The starting design is an antibody Fv modelled against galactoside O-acetyltransferase from Chloroflexota, with its heavy CDR3 lying across a patch of target loops and strands. Every structure and binding effect described here is a model prediction, not an experimental finding.

Target: MLHMDGLAAIESGVRLRFANHIRLGRGAYLDQGVYIHACPQGVEIGAGTLVMHGAVLHVYNFRDLPHAGIKIGRNSLIGEYTVIRGQGGVTLGDRVYTSPMTQLIAVNHNFDDPTRPFVEQGITAQGIVVEDDVWIGSSAIITDGVRVGQGAVVAAGAVVTKDVAPHTVVGGVPARLIRQIGES

Starting design: VH: QVQLQESGPGLVKPSETLSLTCTVSGYSVGIKDLWGWIRQPPGKGLEWIGSIDNRGSTNYNPSLKTRVTISVDTSKNQFSLKLSSVTAADTAVYYCARAYQYKYEDEDRTTLYFKIWGQGTMVTVSS VL: QSALTQPPSASGSPGQSVTISCTGTSSGVVYYDSVSWYQQHPGKAPKLMIYEVRYRASGVPDRFSGSKSGNTASLTVSGLQAEDEADYYCSSAIKDGGLVFGGGTKLTVL

In silico complex, binder last:
Amino acid sequence: MLHMDGLAAIESGVRLRFANHIRLGRGAYLDQGVYIHACPQGVEIGAGTLVMHGAVLHVYNFRDLPHAGIKIGRNSLIGEYTVIRGQGGVTLGDRVYTSPMTQLIAVNHNFDDPTRPFVEQGITAQGIVVEDDVWIGSSAIITDGVRVGQGAVVAAGAVVTKDVAPHTVVGGVPARLIRQIGES
Amino acid sequence: QVQLQESGPGLVKPSETLSLTCTVSGYSVGIKDLWGWIRQPPGKGLEWIGSIDNRGSTNYNPSLKTRVTISVDTSKNQFSLKLSSVTAADTAVYYCARAYQYKYEDEDRTTLYFKIWGQGTMVTVSS
Amino acid sequence: QSALTQPPSASGSPGQSVTISCTGTSSGVVYYDSVSWYQQHPGKAPKLMIYEVRYRASGVPDRFSGSKSGNTASLTVSGLQAEDEADYYCSSAIKDGGLVFGGGTKLTVL
Repeated sequence: MLHMDGLAAIESGVRLRFANHIRLGRGAYLDQGVYIHACPQGVEIGAGTLVMHGAVLHVYNFRDLPHAGIKIGRNSLIGEYTVIRGQGGVTLGDRVYTSPMTQLIAVNHNFDDPTRPFVEQGITAQGIVVEDDVWIGSSAIITDGVRVGQGAVVAAGAVVTKDVAPHTVVGGVPARLIRQIGES
Repeated sequence: QVQLQESGPGLVKPSETLSLTCTVSGYSVGIKDLWGWIRQPPGKGLEWIGSIDNRGSTNYNPSLKTRVTISVDTSKNQFSLKLSSVTAADTAVYYCARAYQYKYEDEDRTTLYFKIWGQGTMVTVSS
Repeated sequence: QSALTQPPSASGSPGQSVTISCTGTSSGVVYYDSVSWYQQHPGKAPKLMIYEVRYRASGVPDRFSGSKSGNTASLTVSGLQAEDEADYYCSSAIKDGGLVFGGGTKLTVL
């Protein structure tokens, strides 16, 4: 059975897999068309957090990775059609906003040996951490092993492959520092 | 919510090894992060002891480096401090803490601070 | 023998402002853009107040602010309240990836 720590709202058309491994905080909201596949490692959604239409929260851990899972803090917003894959673990803090079509992909395939198919070369699954008060722009991609520091802004369309320092704006492909917030 | 709790013997004999464990709840030590130990002798200021990341890479205060070992145990969600060959000067409150470290792209500047602290545990070095 | 120097004490009356300084003694070793400030009440663990010179940690009131000029970072506590009476420590990263604390300042609210 789905675990709810108080009143939470789930719209029609939400699909839950491994629902006994999903925890919703008080005031959490799952919009129409949300898909959550918790796997045994679980998905936690903090109090007051909104998961908007069509978002996919998929732990995707068929390899029994020890740190797999998805945890989202309080008062956050997961924008429409955001995809989170939690093989290496994805942790979002409080007041984290993902704009629509954002991707947080906590896995990477190894491919450096040209003599073998990439599917035979294993993966990395270091995880993704997004600190409190981060805003991630539309269609941005956060890749495995990245920490996005508190109060940072990821510009729309950015591909983030390295850590983002607190209170900075990054953008581009691959993402680079645009400016420090508060030091215009 | 992330919480840190120090544990270990409160009394250690001179020349022996001080050993403390920090138990972390609400966050995995195996996920990318940095963990630190800080101490404070009675009535005195704070002294950074060292840090360890989730992969076991350590950095130690040069003044303590020869006597310090910090380790992480991801299966127990803990990290630990050992300080060898203690004297009365090592009597202090010992804190564990979750540290944040970032390098800016120019690599001329880094930041390091301790956002979350344990409550501290007093260790007295005495016969 | 800290690379960061703080005055040992500071004081002010309720409602006034007090500024505590944190001055580096070695150029090129300490990152002055990375200074943080901690508040410590007697018998309690330190609490992060300010990080990266000027940003307040979550839950810290607006009356706490940070700044820097040259090799000196400053913590300003405006609108002093009795509960602000505590020890205050600055800290900064150093180039080898470590950290140093200042010696601490005891703030008394008169």

Binder residues are marked heavy or light and numbered sequentially along each chain. Heavy Y102 sits at the center of the interface. To one side, heavy K32 and D33 form salt bridges with target D163 and R147, respectively. To the other, light CDR2 meets target P166, H167 and E183.

Heavy Y102 rests against target R147, G149, V164, A165 and P166. What happens when heavy Y102->F removes its hydroxyl?

Result: The swap is computed to be unfavorable, and the starting design stays. No reliable pose emerges, so a role for the hydroxyl can only be suspected.

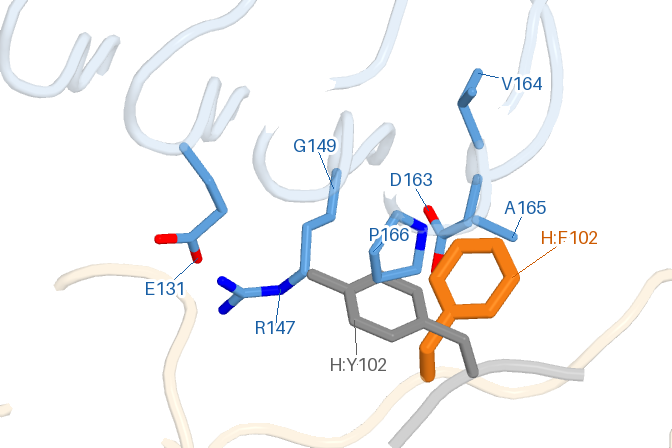
Heavy Y102->F near target E131, R147 and P166, with the old side chain gray, the new one orange and target residues blue. Only one of the repeated predictions is pictured each time, with dashes for its possible hydrogen bonds; the text follows the consensus of the predictions, so the two can differ.

Further along CDR3, heavy Y104 lies against target A165. How does heavy Y104->M, trading the ring for a flexible chain, fare?

Result: It is far superior by the score and becomes the best design so far. Methionine reaches target L177 as well as A165, and the heavy K103 backbone pairs with that of target D163, though some polar contacts elsewhere are lost. The slimmer side chain probably fits this nonpolar patch better and lets the loop settle.

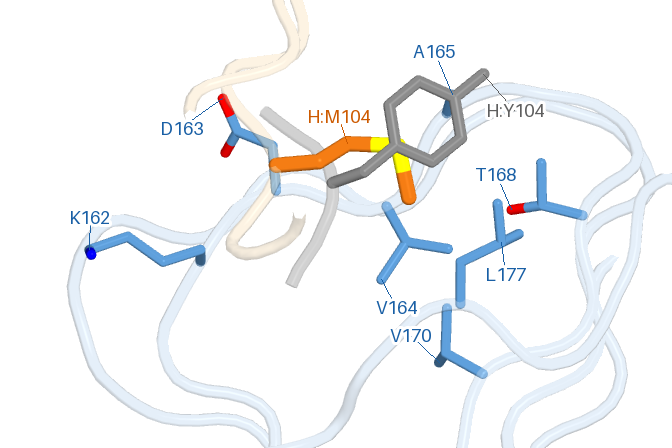
Heavy Y104->M near target D163, A165 and L177, with the old binder laid onto the new pose.

Heavy Y100 now contacts target E131 and R147, while heavy M104 covers target A165 and L177. What comes of heavy Y100->F + heavy M104->Y?

Result: The pair is computed to be strongly unfavorable and gives no dependable pose. Undoing the methionine gain is a likely cause, though the lost hydroxyl at heavy 100 may contribute.

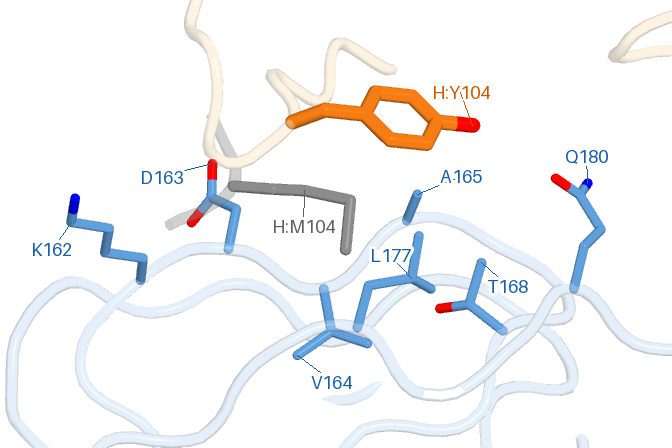
Heavy M104->Y beside target V164, A165 and L177.

Heavy Q101, in CDR3, only grazes target R147 and D163. Does removing its side chain with heavy Q101->G matter?

Result: This design is far inferior by the score and cannot be placed with confidence. Such faint contacts do not explain the drop; glycine may make the loop too flexible.

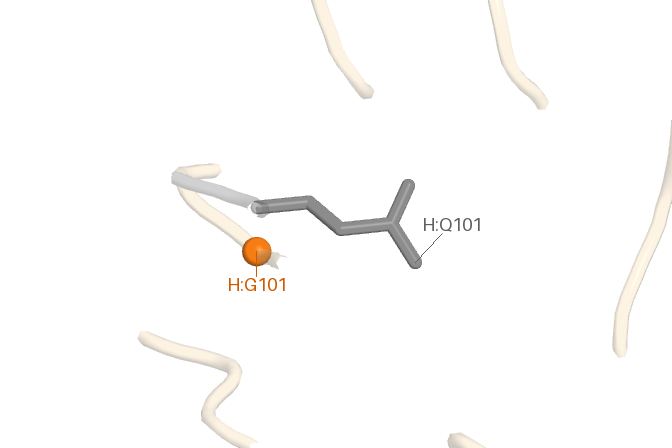
Heavy Q101->G, with no target residue near enough to be drawn.

In CDR1, the backbone of heavy G30 hydrogen-bonds to target H67, and in CDR3 heavy Y100 leans on target E131 and R147. What does heavy G30->L + heavy Y100->N do?

Result: The score is essentially unchanged, and neither swap is kept. Leucine rests on target H67 and asparagine bonds to target E131, but heavy Y102 loses target V164 and heavy M104 loses target L177. Gains and losses appear to cancel.

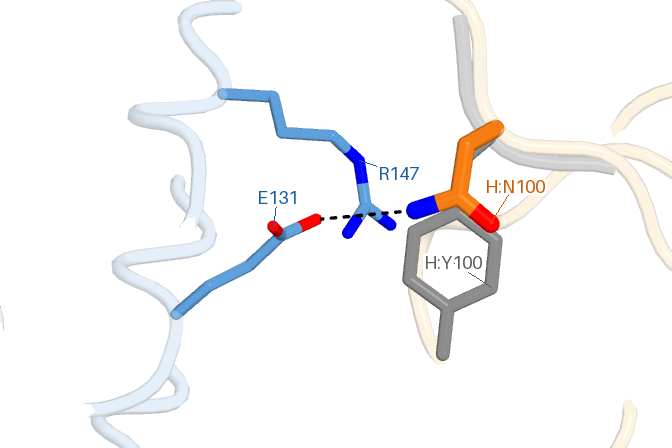
Heavy Y100->N beside target E131 and R147.

Light Y55, in CDR2, lies against target H167 and hydrogen-bonds to the backbone of target I181. How does light Y55->L compare?

Result: It comes out about level, so tyrosine stays. Leucine still touches target H167, and light R54 takes over the bond to target I181, perhaps offsetting contacts lost elsewhere.

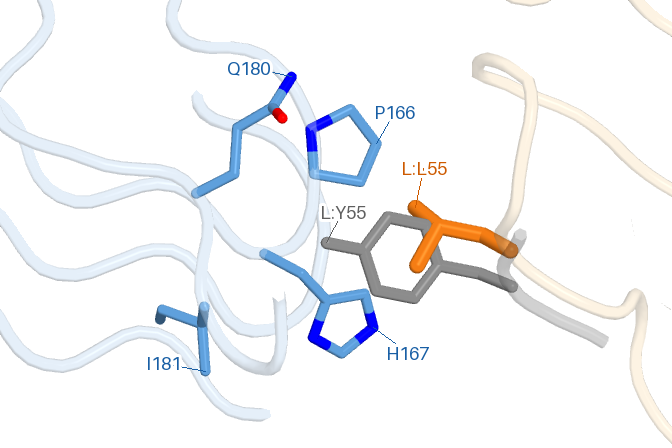
Light Y55->L near target H167, Q180 and I181.

In the two CDR2 loops, heavy R55 contacts target Q126 and light E52 contacts target P166. What follows when heavy R55->I + light E52->Q removes both charges?

Result: The change is computed to be favorable, and both swaps carry forward. Isoleucine only brushes target Q126, while glutamine stays on target P166 and adds a hydrogen bond to its backbone. An amide can donate to a carbonyl where glutamate cannot, a plausible reason, although neither swap is tested alone.

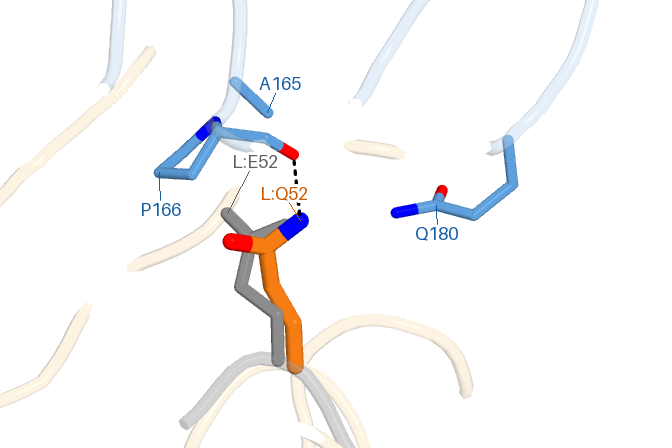
Light E52->Q near target A165, P166 and Q180.

Heavy D33, in CDR1, now only skims target R147. Heavy D106, in CDR3, touches target R176 and L177, bonding to the latter's backbone. Light Y51, in the framework, covers target P166 and H167 and bonds to the histidine. What about heavy D33->Q + heavy D106->H + light Y51->Q?

Result: The combination is computed to be neutral and is set aside. Heavy Q33 hydrogen-bonds to target R147, possibly compensating as heavy H106 finds no lasting partner and light Q51 keeps only faint contact.

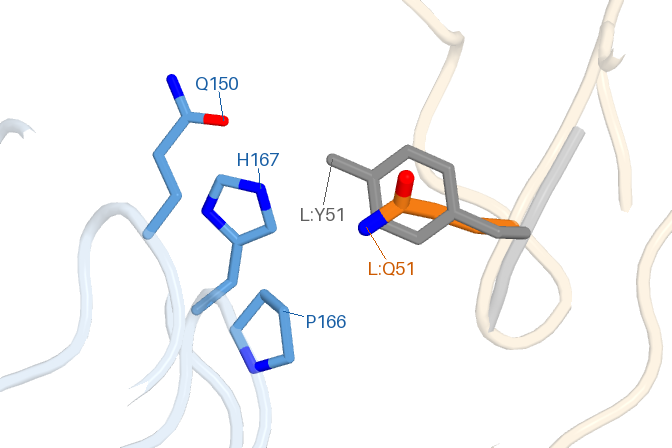
Light Y51->Q beside target Q150, P166 and H167.

Light Y55 currently rests on target H167 and hydrogen-bonds to target Q180 and the I181 backbone. Does the larger ring of light Y55->W change anything?

Result: The score hardly moves, and the swap is not adopted. Tryptophan keeps only the contact with target H167. As with leucine, this suggests that the hydroxyl's bonds are dispensable.

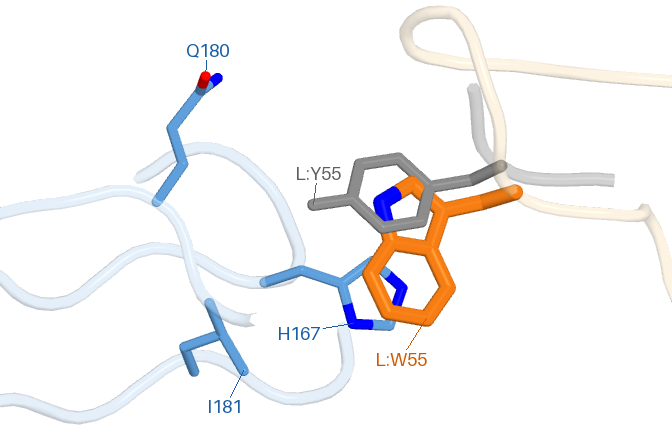
Light Y55->W near target H167, Q180 and I181.

In CDR3, heavy K103 bonds through its backbone to target D163, and heavy R109 touches target L177. Light Q52 has its backbone partner in target P166. How does heavy K103->Y + heavy R109->I + light Q52->F turn out?

Result: By the score it is far inferior, with no trustworthy pose. Losing the light Q52 amide or disturbing heavy CDR3 could be responsible, but the effects cannot be separated.

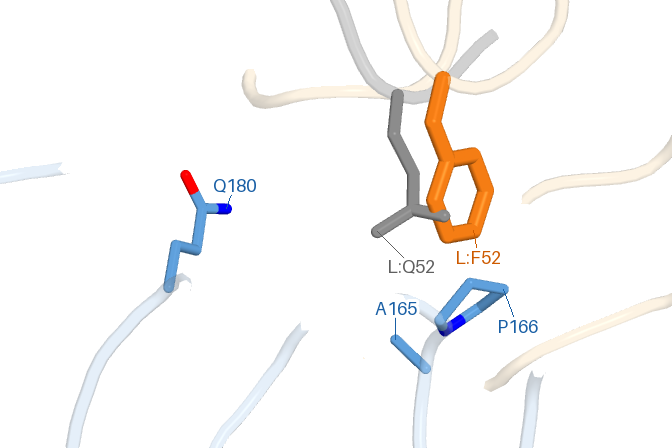
Light Q52->F near target A165, P166 and Q180.

Heavy Y102, seated between target R147 and P166, now also hydrogen-bonds to target E131. With heavy R109 on target L177 and light Q52 on target P166, what does heavy Y102->D + heavy R109->K + light Q52->F bring?

Result: This set is computed to be highly unfavorable, and its placement is uncertain. Aspartate removes the central ring and would put negative charge near target E131, a likely cost, though the other swaps may share the blame.

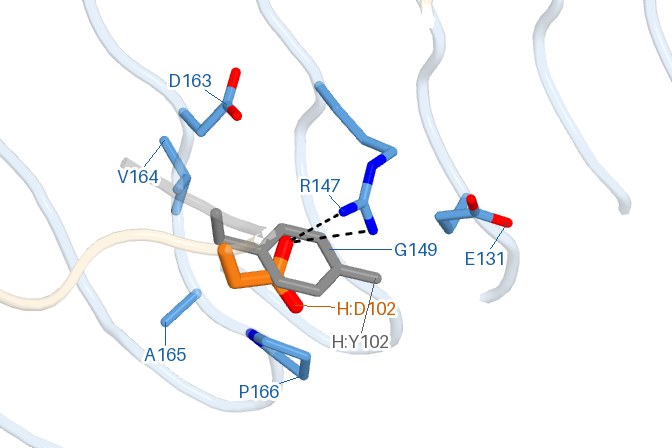
Heavy Y102->D among target E131, R147, V164 and P166.

Light Q52 touches target P166 and bonds to its backbone. What is the effect of light Q52->W alone?

Result: The design is inferior by the score, so glutamine remains. Tryptophan lies against target A165, T168 and Q180 instead, which apparently does not repay the lost hold on target P166.

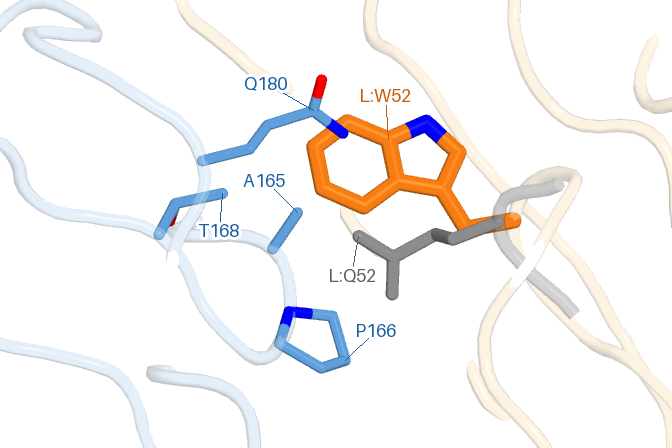
Light Q52->W near target A165, P166, T168 and Q180.

Heavy G30 scarcely reaches target H67. In CDR3, heavy R98 sits near the like-charged target R147, while heavy E105 touches target P174 and forms salt bridges with target K162 and R176. Where does heavy G30->R + heavy R98->Y + heavy E105->D lead?

Result: Together they are computed to be unfavorable. Heavy Y98 makes no stable contact, and heavy R30 brings a new positive charge near target R147. The shorter heavy D105 loses the salt bridges, probably a cost even though heavy D106 now pairs with target R176.

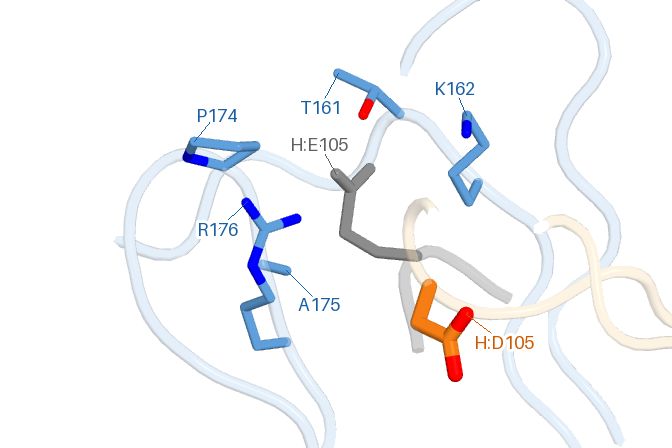
Heavy E105->D near target K162, P174 and R176.

Heavy Y102 bonds to target E131, heavy E105 pairs with target K162 and R176, and light Y55 meets target H167, Q180 and I181. How does heavy Y102->F + heavy E105->K + light Y55->W fare?

Result: It is far inferior by the score to the best design so far. Phenylalanine keeps most ring contacts but loses target E131, lysine faces the positive target R176, and heavy K103 lets go of target D163. Tryptophan, still on target H167, is neutral alone, so the heavy swaps are the likelier cause.

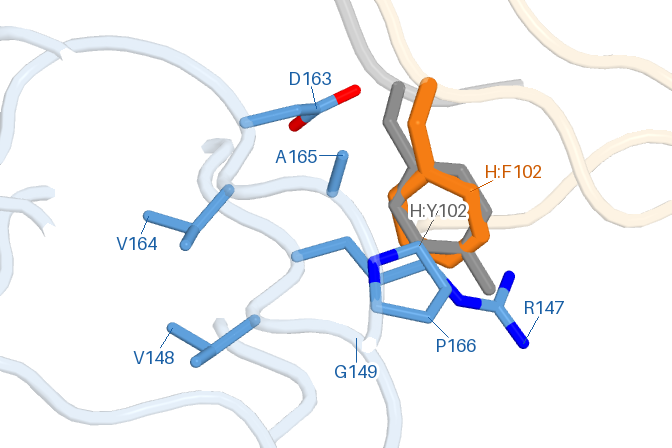
Heavy Y102->F among target R147, G149, V164 and P166.

Heavy K32, in CDR1, lies along target V129, G145, V146 and R147, bonding to the G145 backbone. Heavy R109 touches target L177, and light Y55 meets target H167, Q180 and I181. What happens with heavy K32->R + heavy R109->H + light Y55->W?

Result: This design is superior by the score, and all three swaps are kept. Heavy R32 retains the backbone bond, extends to target Q126 and G127, and forms a salt bridge with target D163. Heavy H109 keeps target L177 and bonds to target Q180, as does light D33. Light W55 touches only target H167. The heavy swaps probably supply the gain, though neither is isolated.

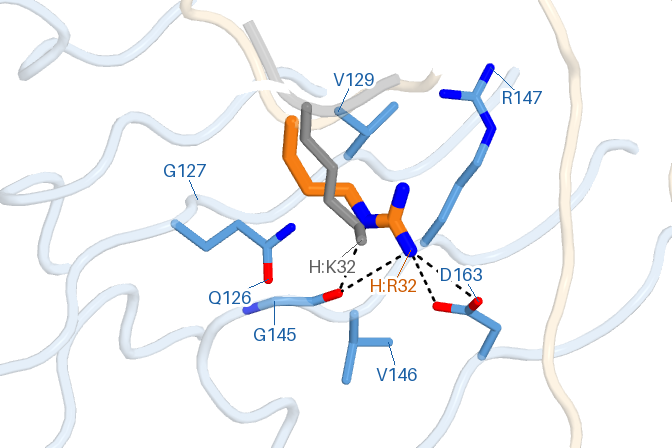
Heavy K32->R near target Q126, G127, G145 and D163.

The best design overall carries heavy K32->R + heavy R55->I + heavy Y104->M + heavy R109->H + light E52->Q + light Y55->W. It is far superior to the start by the score, and its interface is predicted with confidence.

Final design: VH: QVQLQESGPGLVKPSETLSLTCTVSGYSVGIRDLWGWIRQPPGKGLEWIGSIDNIGSTNYNPSLKTRVTISVDTSKNQFSLKLSSVTAADTAVYYCARAYQYKMEDEDHTTLYFKIWGQGTMVTVSS VL: QSALTQPPSASGSPGQSVTISCTGTSSGVVYYDSVSWYQQHPGKAPKLMIYQVRWRASGVPDRFSGSKSGNTASLTVSGLQAEDEADYYCSSAIKDGGLVFGGGTKLTVL

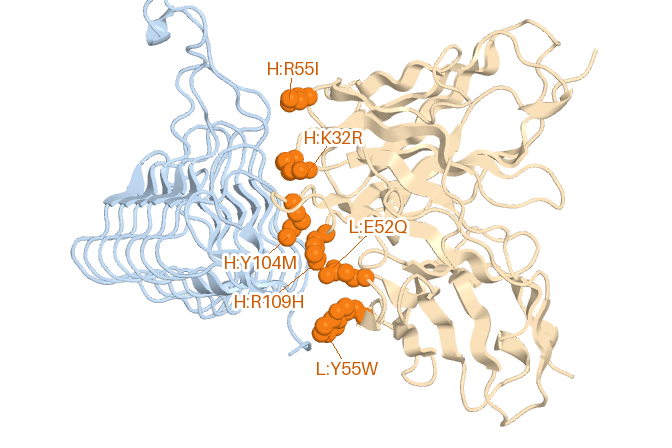
The whole final complex, with the target pale blue, the binder pale orange and side chains that differ from the start as orange spheres.

Against this target, the predictions favor an interface built on heavy CDR3. They favor tyrosine at heavy 102, with its ring between target R147 and P166 and its hydroxyl toward target E131, and a flexible nonpolar methionine at heavy 104 against target A165 and L177. Evidence from combined swaps also supports glutamate at heavy 105 to reach target K162 and R176, arginine at heavy 32 for target D163, histidine at heavy 109 for target Q180, and an amide at light 52 for the target P166 backbone. Light 55 accepts tyrosine, leucine or tryptophan against target H167.

The predictions discourage glycine at heavy 101, replacing the tyrosine at heavy 102, returning to tyrosine at heavy 104, bulky aromatics at light 52 and, less certainly, a shorter or positive side chain at heavy 105.